# A nanobody against a Mammaliicoccus DUF1659 protein

The target is a DUF1659 domain-containing protein from Mammaliicoccus, possibly a single domain of it: MENIKNITIILSHQYVDENAKVKTVHRKFNAINLNVTNEHVRNFKNIIESLTVEKFKDAYIVKTIQIED

The starting design is a 125-residue nanobody: QVQLQESGGGTVQPGGSLKLSCSAAPEISHRIRFMGWFRQAPGQEREFVAGIDRGGALRYYADSVKGRFTISRDNAMNAVYLQMNSVKAEDTAVYYCAASEKGATNLRPYTQKYWGQGTQVTVSS

Here is the predicted structure of the unmutated complex.
């Protein structure tokens, strides 16, 4: 049985800086609903993209699970 | 006409609390699926703070405010609130209310987005 303590969403993209170096940007978000789905995250990504100028290449859901004795 | 109106900004001591409010105009409220807050300090990029979906169960926070800020929504009042607790100097910024239509491509030819004019929050001792 999983004891999920935290869900982090990571949205990431890359850009080329002024020195022609590839840089990775990670935007981290915490989701309160522990039942968040891939579709919820895709919709959230689209919402953030619509409100900002960023376009994200990848999206991740990271679950933190506590191991209890 | 103002489509999103923020209120509640001001000066607060470190460790203190402040509550921000944002209301959506009646003519846009039925189309809004997502409401939230962004903030911008001088010389910094505007950054996401918190957001809430229409149903209220899907709530998202920037990592920097997790556990300190709480977003809530009153659909009858077409309002969103940001309860800021345990505030820090780094929370000093102009806070902007934002709203978006979910689904972007359904029956409408455009995706509508809305921004408030901002309310200043200053954390100082």
């Amino acid at each position: 049985m999983e004891n999920i303590k935290n869900i982090t969403i990571i949205l990431s993209h890359q850009y080329v800086d002024e020195n022609a170096k590839v840089k990775t940007v990670h935007r981290k978000f915490n989701a309160i609903n522990l039942n968040v789905t891939n579709e919820h995250v895709r919709n959230f990504k689209n919402i953030i993209e619509s409100l900002t100028v960023e376009k994200f290449k990848d999206a991740y859901i990271v679950k933190t699970i506590q191991i209890e004795d | 006409q103002v489509q999103l109106q923020e209120s509640g900004g001001g000066t607060v001591q470190p460790g203190g609390s402040l509550k921000l409010s944002c209301s959506a105009a009646p003519e846009i409220s039925h189309r809004i699926r997502f409401m939230g807050w962004f903030r911008q300090a001088p010389g910094q990029e505007r950054e996401f703070v918190a957001g809430i979906d229409r149903g209220g169960a899907l709530r998202y926070y920037a990592d920097s405010v997790k556990g300190r800020f709480t977003i809530s929504r009153d659909n009858a009042m077409n309002a969103v609130y940001l309860q800021m607790n345990s505030v820090k100097a780094e929370d000093t910024a102009v806070y902007y209310c934002a709203a978006s239509e979910k689904g972007a491509t359904n029956l409408r030819p455009y995706t509508q987005k809305y921004w408030g004019q901002g309310t200043q929050v200053t954390v100082s001792s």

Numbering runs sequentially along each chain and follows no antibody scheme. Every structure here is modelled, and every effect on binding is a computer's judgment of that model, with nothing measured.

The nanobody sits across two neighbouring surfaces. Its CDR2 and the adjoining framework lie along a target strand and loop, with Arg59 and Tyr61 making backbone hydrogen bonds to the target's Ile32 and Asn30. Its Phe34, Phe38, Phe48, Trp115 and part of CDR3 cover a target helix bearing Phe44, Ile47, Ile48 and Leu51. To one side, the binder's Glu45 forms a salt bridge with the target's Arg27.

## The CDR3 and CDR2 loops

The first design changes threonine 111 to leucine in CDR3, where the threonine has no consistent contact with the target. Computed binding goes down sharply, and the model can no longer place the nanobody reliably. The contacts do not explain this, and the starting design remains the running best.

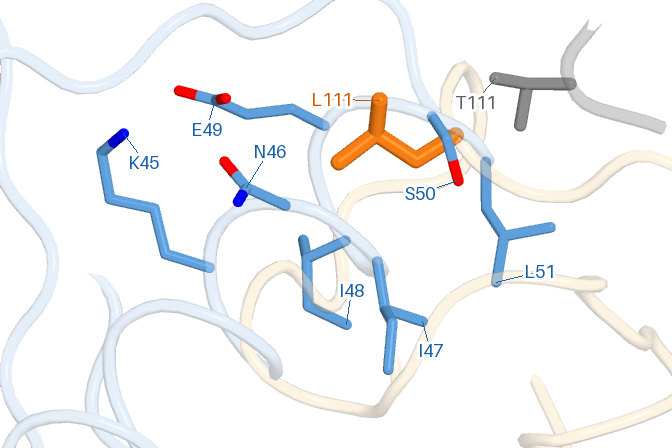
Threonine 111 to leucine, overlaid on the earlier pose near target residues Asn46, Ile47 and Ser50, with the old side chain gray, the new one orange and the target's residues blue. Dashes in these pictures mark polar contacts in a single prediction; the text counts only contacts that most of the models share.

Next, arginine 59 goes to lysine and tyrosine 60 to threonine, both in CDR2. Arg59 pairs with and rests against the target's Ile32, while Tyr60 lies among its Ile9, Ala31 and Phe44. This design is much less likely to bind, by the model, which finds no dependable pose. Threonine probably cannot fill the space of the ring, though the two substitutions cannot be judged separately.

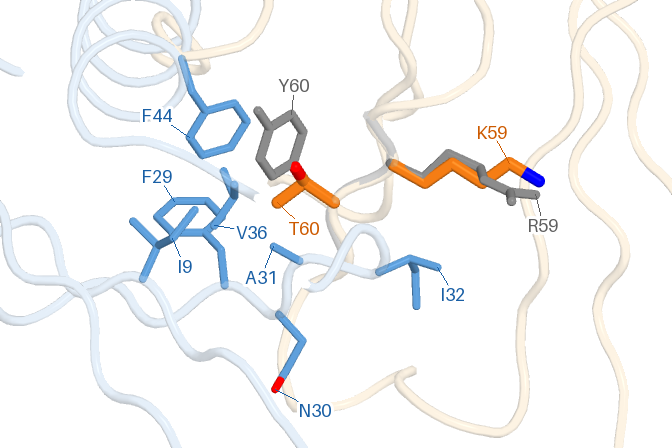
Arginine 59 to lysine and tyrosine 60 to threonine, overlaid on the earlier pose beside the target's Ile9, Ala31, Ile32 and Phe44.

Another pair changes leucine 58 to phenylalanine in CDR2 and serine 100 to valine in CDR3. Leu58 touches the target's Asn33 and His40, and Ser100 its Leu51. The result is expected to be a stronger binder and becomes the running best, with both substitutions.

Phe58 now also reaches the target's Val36, and Val100 offers Leu51 a nonpolar partner. The binder's Ala57 and Lys66 gain hydrogen bonds to the target's Asn33 and Asn30, while the salt bridge and Phe34's contact with Leu51 disappear. Better hydrophobic packing is a plausible cause, but either substitution could be responsible.

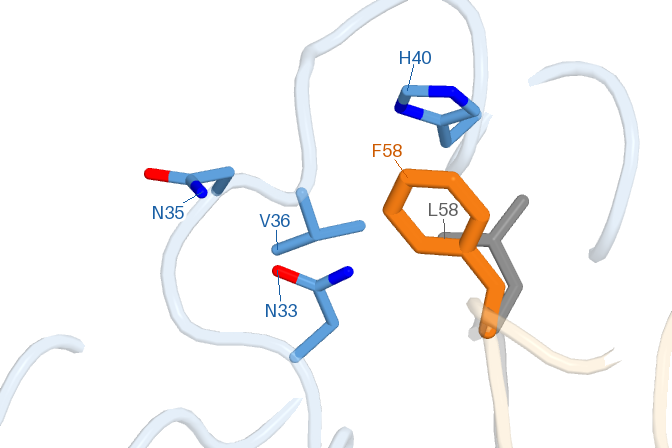
Leucine 58 to phenylalanine, beside the target's Asn33, Val36 and His40.

## The face of the target helix

In CDR1, phenylalanine 34 goes to isoleucine. The ring lies against the target's Phe44 and Ile47. Computed binding falls steeply, so Phe34 stays. Isoleucine keeps Ile47 but loses Phe44, suggesting that a shorter, branched side chain cannot replace the ring here, however hydrophobic it is.

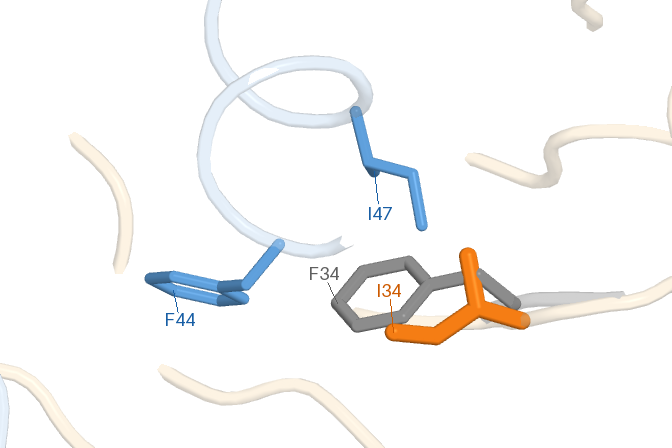
Phenylalanine 34 to isoleucine, facing the target's Phe44 and Ile47.

The following design changes valine 100 to phenylalanine, at a CDR3 position touching the target's Leu51. It is expected to be a weaker binder and is set aside. The ring meets the target's Ile47 and Ser50 and leaves Leu51, probably because it is too bulky to sit where valine does.

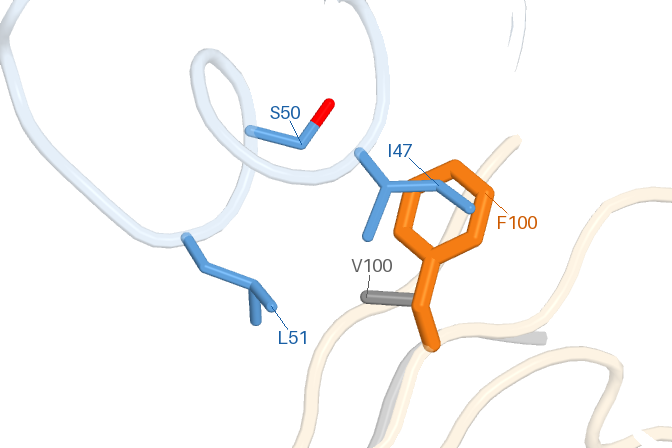
Valine 100 to phenylalanine, near the target's Ile47, Ser50 and Leu51.

Now phenylalanine 34 goes to tyrosine and alanine 99 to leucine. Phe34 contacts the target's Phe44 and Ile47, while Ala99 in CDR3 only grazes its Leu51. By the model this design is less likely to bind, and neither change is kept. Tyr34 trades Phe44 for Leu51, Leu99 makes no lasting contact, and the binder's Phe58 picks up the target's Asn35. A hydroxyl may suit this nonpolar patch poorly, but the leucine could also be at fault.

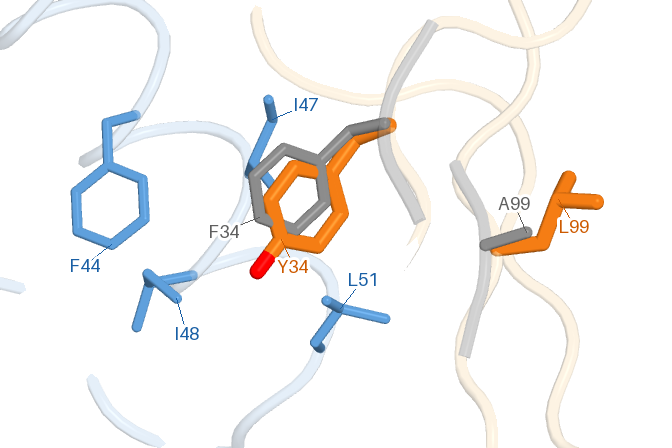
Phenylalanine 34 to tyrosine and alanine 99 to leucine, with the target's Phe44, Ile47, Ile48 and Leu51.

Later in CDR3, lysine 113 goes to proline. The lysine hydrogen-bonds to the backbone of the target's Ser50 and leans on its Leu51. Computed binding goes up, and the Pro113 design becomes the running best.

Proline simply rests against Ser50. Elsewhere the salt bridge returns, the binder's Val100 reaches the target's Ile47, and Tyr61 gains a backbone hydrogen bond to the target's Asn30. The binder's Phe48 loses the target's Phe44, and Lys66 loses its bond to Asn30. Proline restricts the backbone, so it may hold CDR3 in a shape that seats the whole interface better.

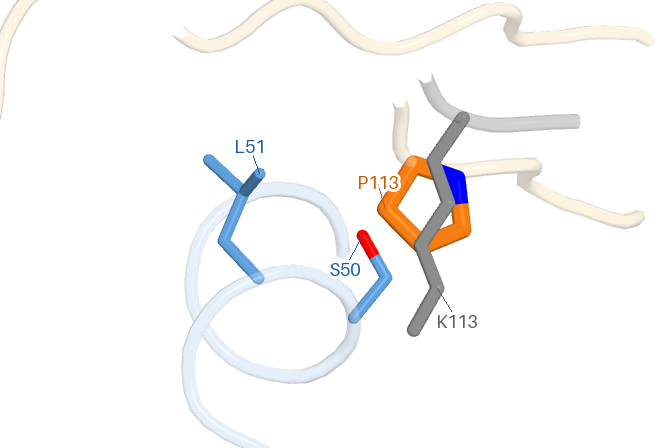
Lysine 113 to proline, next to the target's Ser50 and Leu51.

## CDR1, CDR2 and the rim

Two CDR1 substitutions come together: arginine 31 to serine and arginine 33 to isoleucine. Neither arginine regularly touches the target. Computed binding is about the same, and the running best stands. Ile33 meets the target's Ile47 while Ser31 stays clear, so an added hydrophobic contact does not guarantee a gain.

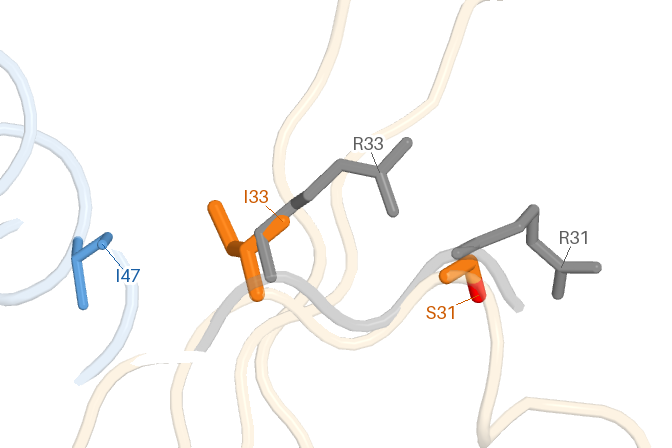
Arginine 31 to serine and arginine 33 to isoleucine, with the target's Ile47.

The next design changes histidine 30 to arginine in CDR1 and glycine 56 to glutamate in CDR2, again at positions without a persistent target contact. It is about as likely to bind, by the model, and is not adopted. Arg30 stays away from the target, while Glu56 hydrogen-bonds to the target's His40. Nearby backbone bonds reshuffle, and the binder's Phe48 and Phe58 add contacts. A bond at the rim probably earns little because water competes for both partners.

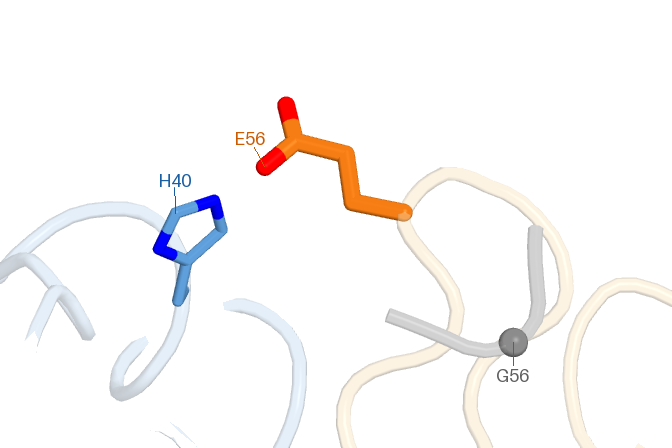
Glycine 56 to glutamate beside the target's His40, with the old binder overlaid on the new pose.

## Between the helix and the strand

Phenylalanine 34 to tyrosine is now paired with proline 113 to isoleucine. Phe34 touches the target's Phe44 and Ile47, and Pro113 its Ser50. The design is expected to be a much weaker binder and is dropped. Tyr34 retains both partners and Ile113 even adds the target's Leu51, so the contacts do not account for the fall. A buried hydroxyl, the loss of proline's rigidity, or both may be responsible.

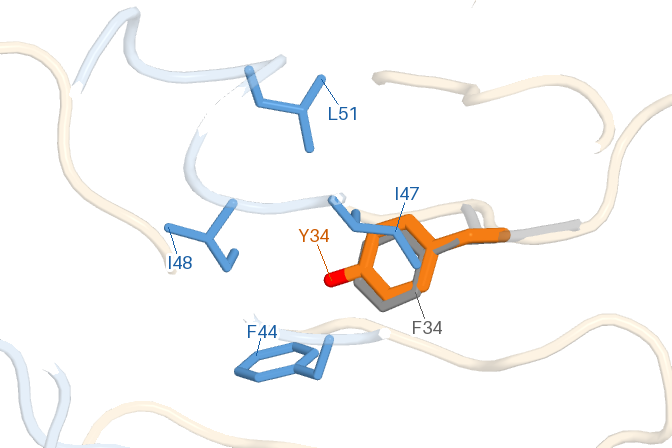
Phenylalanine 34 to tyrosine, among the target's Phe44, Ile47, Ile48 and Leu51.

In CDR2, phenylalanine 58 goes to serine and arginine 59 to asparagine. Phe58 covers the target's Asn33, Val36 and His40, and Arg59 pairs with its Ile32. Computed binding hardly moves, leaving the running best in place. Ser58 hydrogen-bonds to the backbone of Ile32 and Asn33, the binder's Ala57 settles against His40, and Asn59 preserves the arginine's contacts. Polar bonds appear able to replace the ring's packing, and position 59 seems to work largely through its backbone.

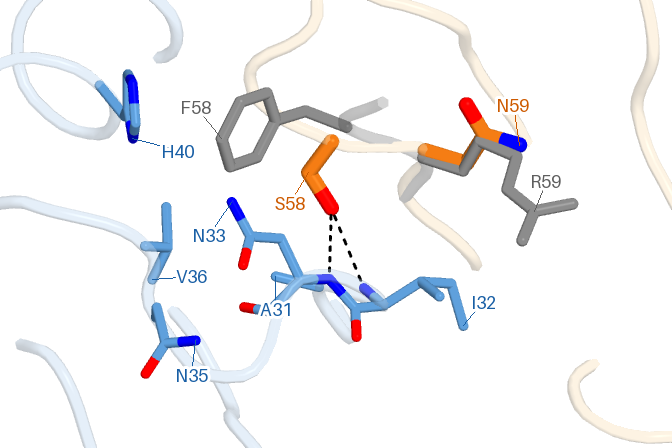
Phenylalanine 58 to serine and arginine 59 to asparagine, along the target's Ile32, Asn33, Val36 and His40.

Phenylalanine 34 to isoleucine returns, this time with Pro113 present and the ring still against the target's Phe44 and Ile47. The design is far less likely to bind, by the model, so Phe34 remains. Once more isoleucine holds only Ile47, which supports the inference that reaching Phe44 matters.

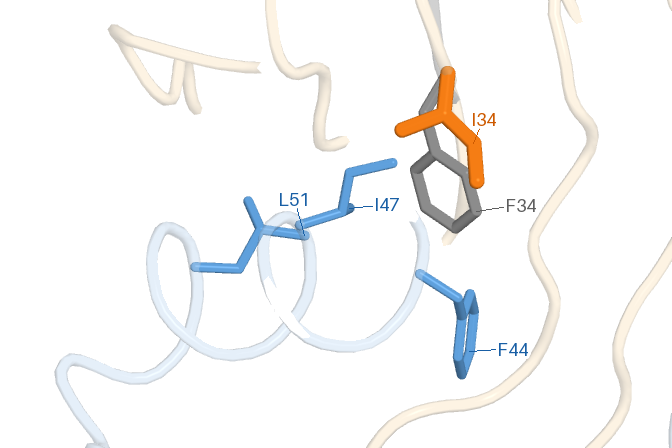
Phenylalanine 34 to isoleucine, near the target's Phe44, Ile47 and Leu51.

Next come phenylalanine 58 to isoleucine and threonine 111 to leucine. Phe58 touches the target's Asn33, Val36 and His40, while Thr111 now brushes its Asn46 and Ser50. Computed binding is essentially level, and the pair is not carried forward. Ile58 keeps the same partners, and Leu111 lies against the target's Asn46 and Ile47. Position 58 again seems able to do without a ring.

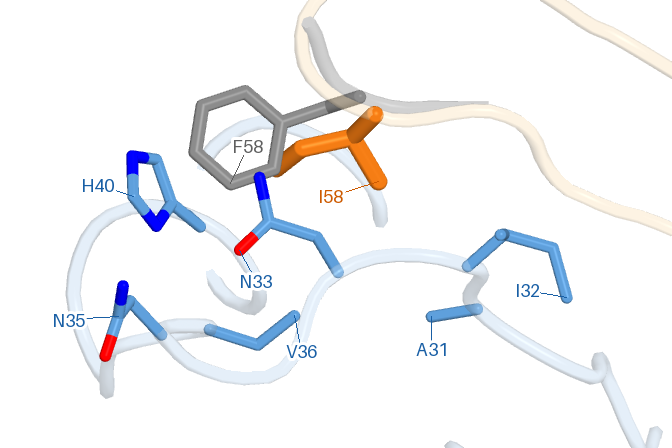
Phenylalanine 58 to isoleucine, beside the target's Ile32, Asn33, Val36 and His40.

Another design changes phenylalanine 58 to methionine and valine 100 to phenylalanine. Phe58 meets the target's Asn33, Val36 and His40, and Val100 its Ile47 and Leu51. Computed binding drops a long way, and both original residues stay. Met58 preserves its position's contacts, but Phe100 again abandons Leu51 for Ser50, and hydrogen bonds around the target's Asn30 rearrange. Phe100 is the likelier cause, since it lowered predicted binding alone, though methionine may contribute.

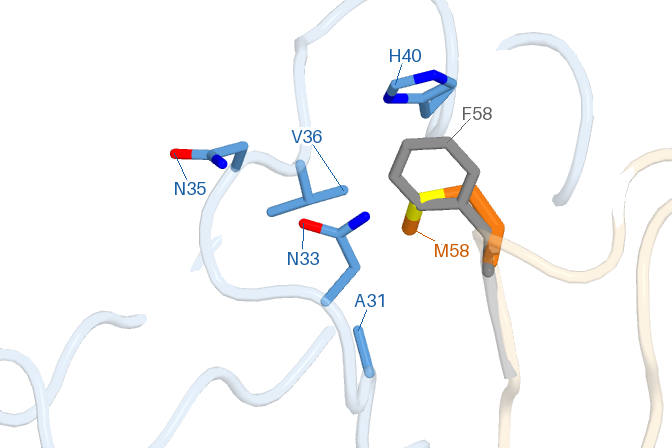
Phenylalanine 58 to methionine, with the target's Asn33, Val36 and His40.

## CDR3 and its surroundings

Alanine 99 goes to tyrosine, at a position that only skims the target's Leu51. This design is expected to be a weaker binder and is not kept. Tyrosine gets no better hold on Leu51, and the binder's Ala98 loses contact with it. The extra bulk may disturb the base of CDR3.

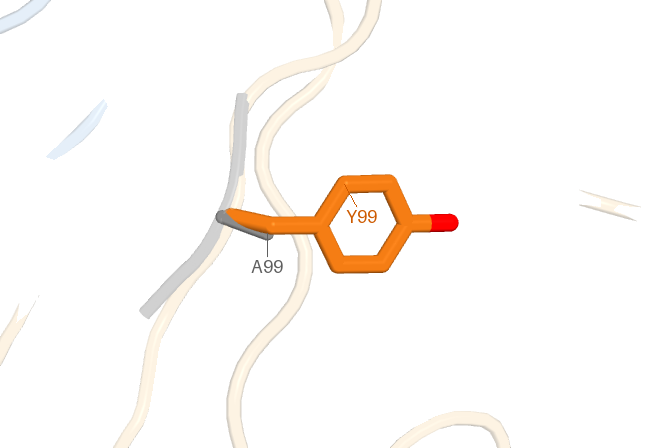
Alanine 99 to tyrosine, with no target residue close enough to be drawn.

Threonine 111 to leucine is now made alone on the running best, where the threonine lightly touches the target's Asn46 and Ser50. The design is about equally likely to bind, by the model, so Thr111 stays. Leucine lies against the target's Asn46 and Ile47 without evident benefit. The same substitution sharply lowered computed binding in the starting design, so its effect seems to depend on the surrounding sequence.

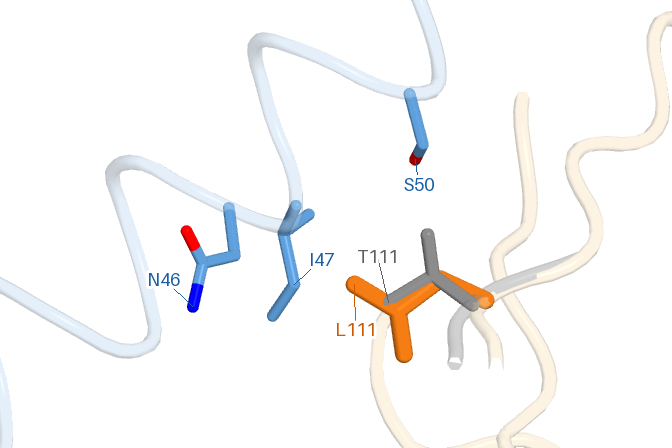
Threonine 111 to leucine, near the target's Asn46, Ile47 and Ser50.

In CDR1, methionine 35 goes to asparagine, at a position with no regular target contact. Computed binding is roughly unchanged, and the running best holds. Asparagine also stays out of the interface, which probably explains the indifference, although this says little about the nanobody's own stability.

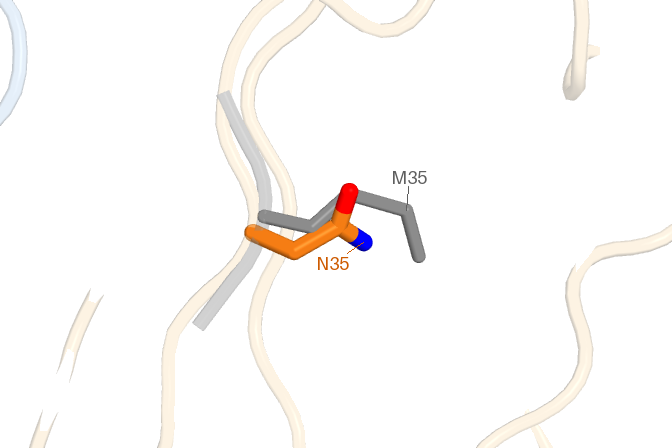
Methionine 35 to asparagine, with no target residue near enough to be drawn.

Tyrosine 60 to histidine is then combined with valine 100 to tyrosine. Tyr60 sits among the target's Ile9, Ala31 and Phe44, and Val100 against its Ile47 and Leu51. The design is much less likely to bind, by the model, which cannot settle on a pose. A smaller, more polar ring at 60 and a bulky one at 100 could each be responsible.

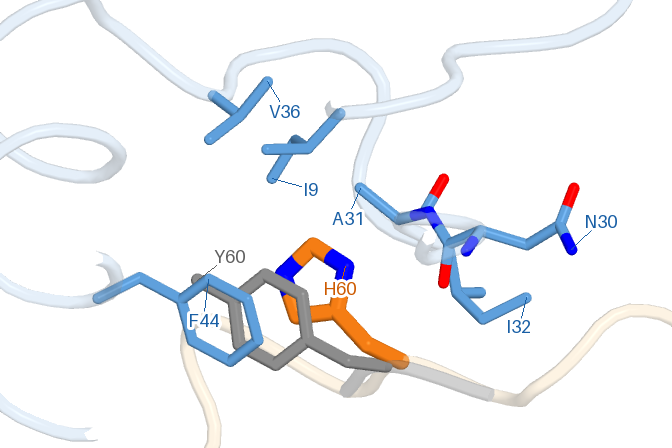
Tyrosine 60 to histidine, overlaid on the earlier pose near the target's Ile9, Ala31 and Phe44.

## The whole interface

The best design overall carries leucine 58 to phenylalanine, serine 100 to valine and lysine 113 to proline: QVQLQESGGGTVQPGGSLKLSCSAAPEISHRIRFMGWFRQAPGQEREFVAGIDRGGAFRYYADSVKGRFTISRDNAMNAVYLQMNSVKAEDTAVYYCAAVEKGATNLRPYTQPYWGQGTQVTVSS

It is expected to be a much stronger binder than the starting design. Its interface is modelled with confidence and includes a hydrogen bond from the binder's Lys102 to the target's Asn43.

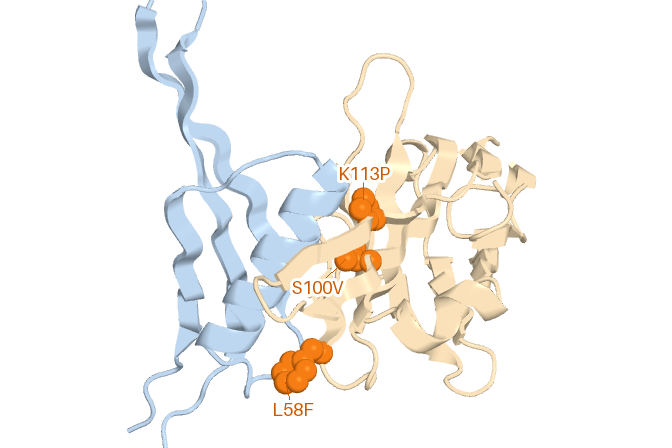
The whole final complex, with the target pale blue, the binder pale orange and the side chains that differ from the start shown as orange spheres.

## What this target wants

On the target helix, the predictions favor closely fitted nonpolar side chains. The binder's Phe34 spans the target's Phe44 and Ile47, compact Val100 meets Ile47 and Leu51, and Pro113 sits by Ser50. The binder's Phe38, Phe48, Ala98 and Trp115 complete this surface, though they were never varied.

Along the target strand and loop, the predictions favor keeping Tyr60 against the target's Ile9, Ala31 and Phe44, along with the backbone pairing at binder positions 59 and 61. Both replacements of Tyr60 came with another substitution, so its importance is inferred. Position 58 appears permissive, accepting phenylalanine, isoleucine or serine in the combinations tried, and new contacts at the rim bring no clear predicted gain.

The predictions argue against isoleucine at 34, aromatic rings at 100 and bulk at 99. They also disfavor tyrosine at 34, though it was never tried alone.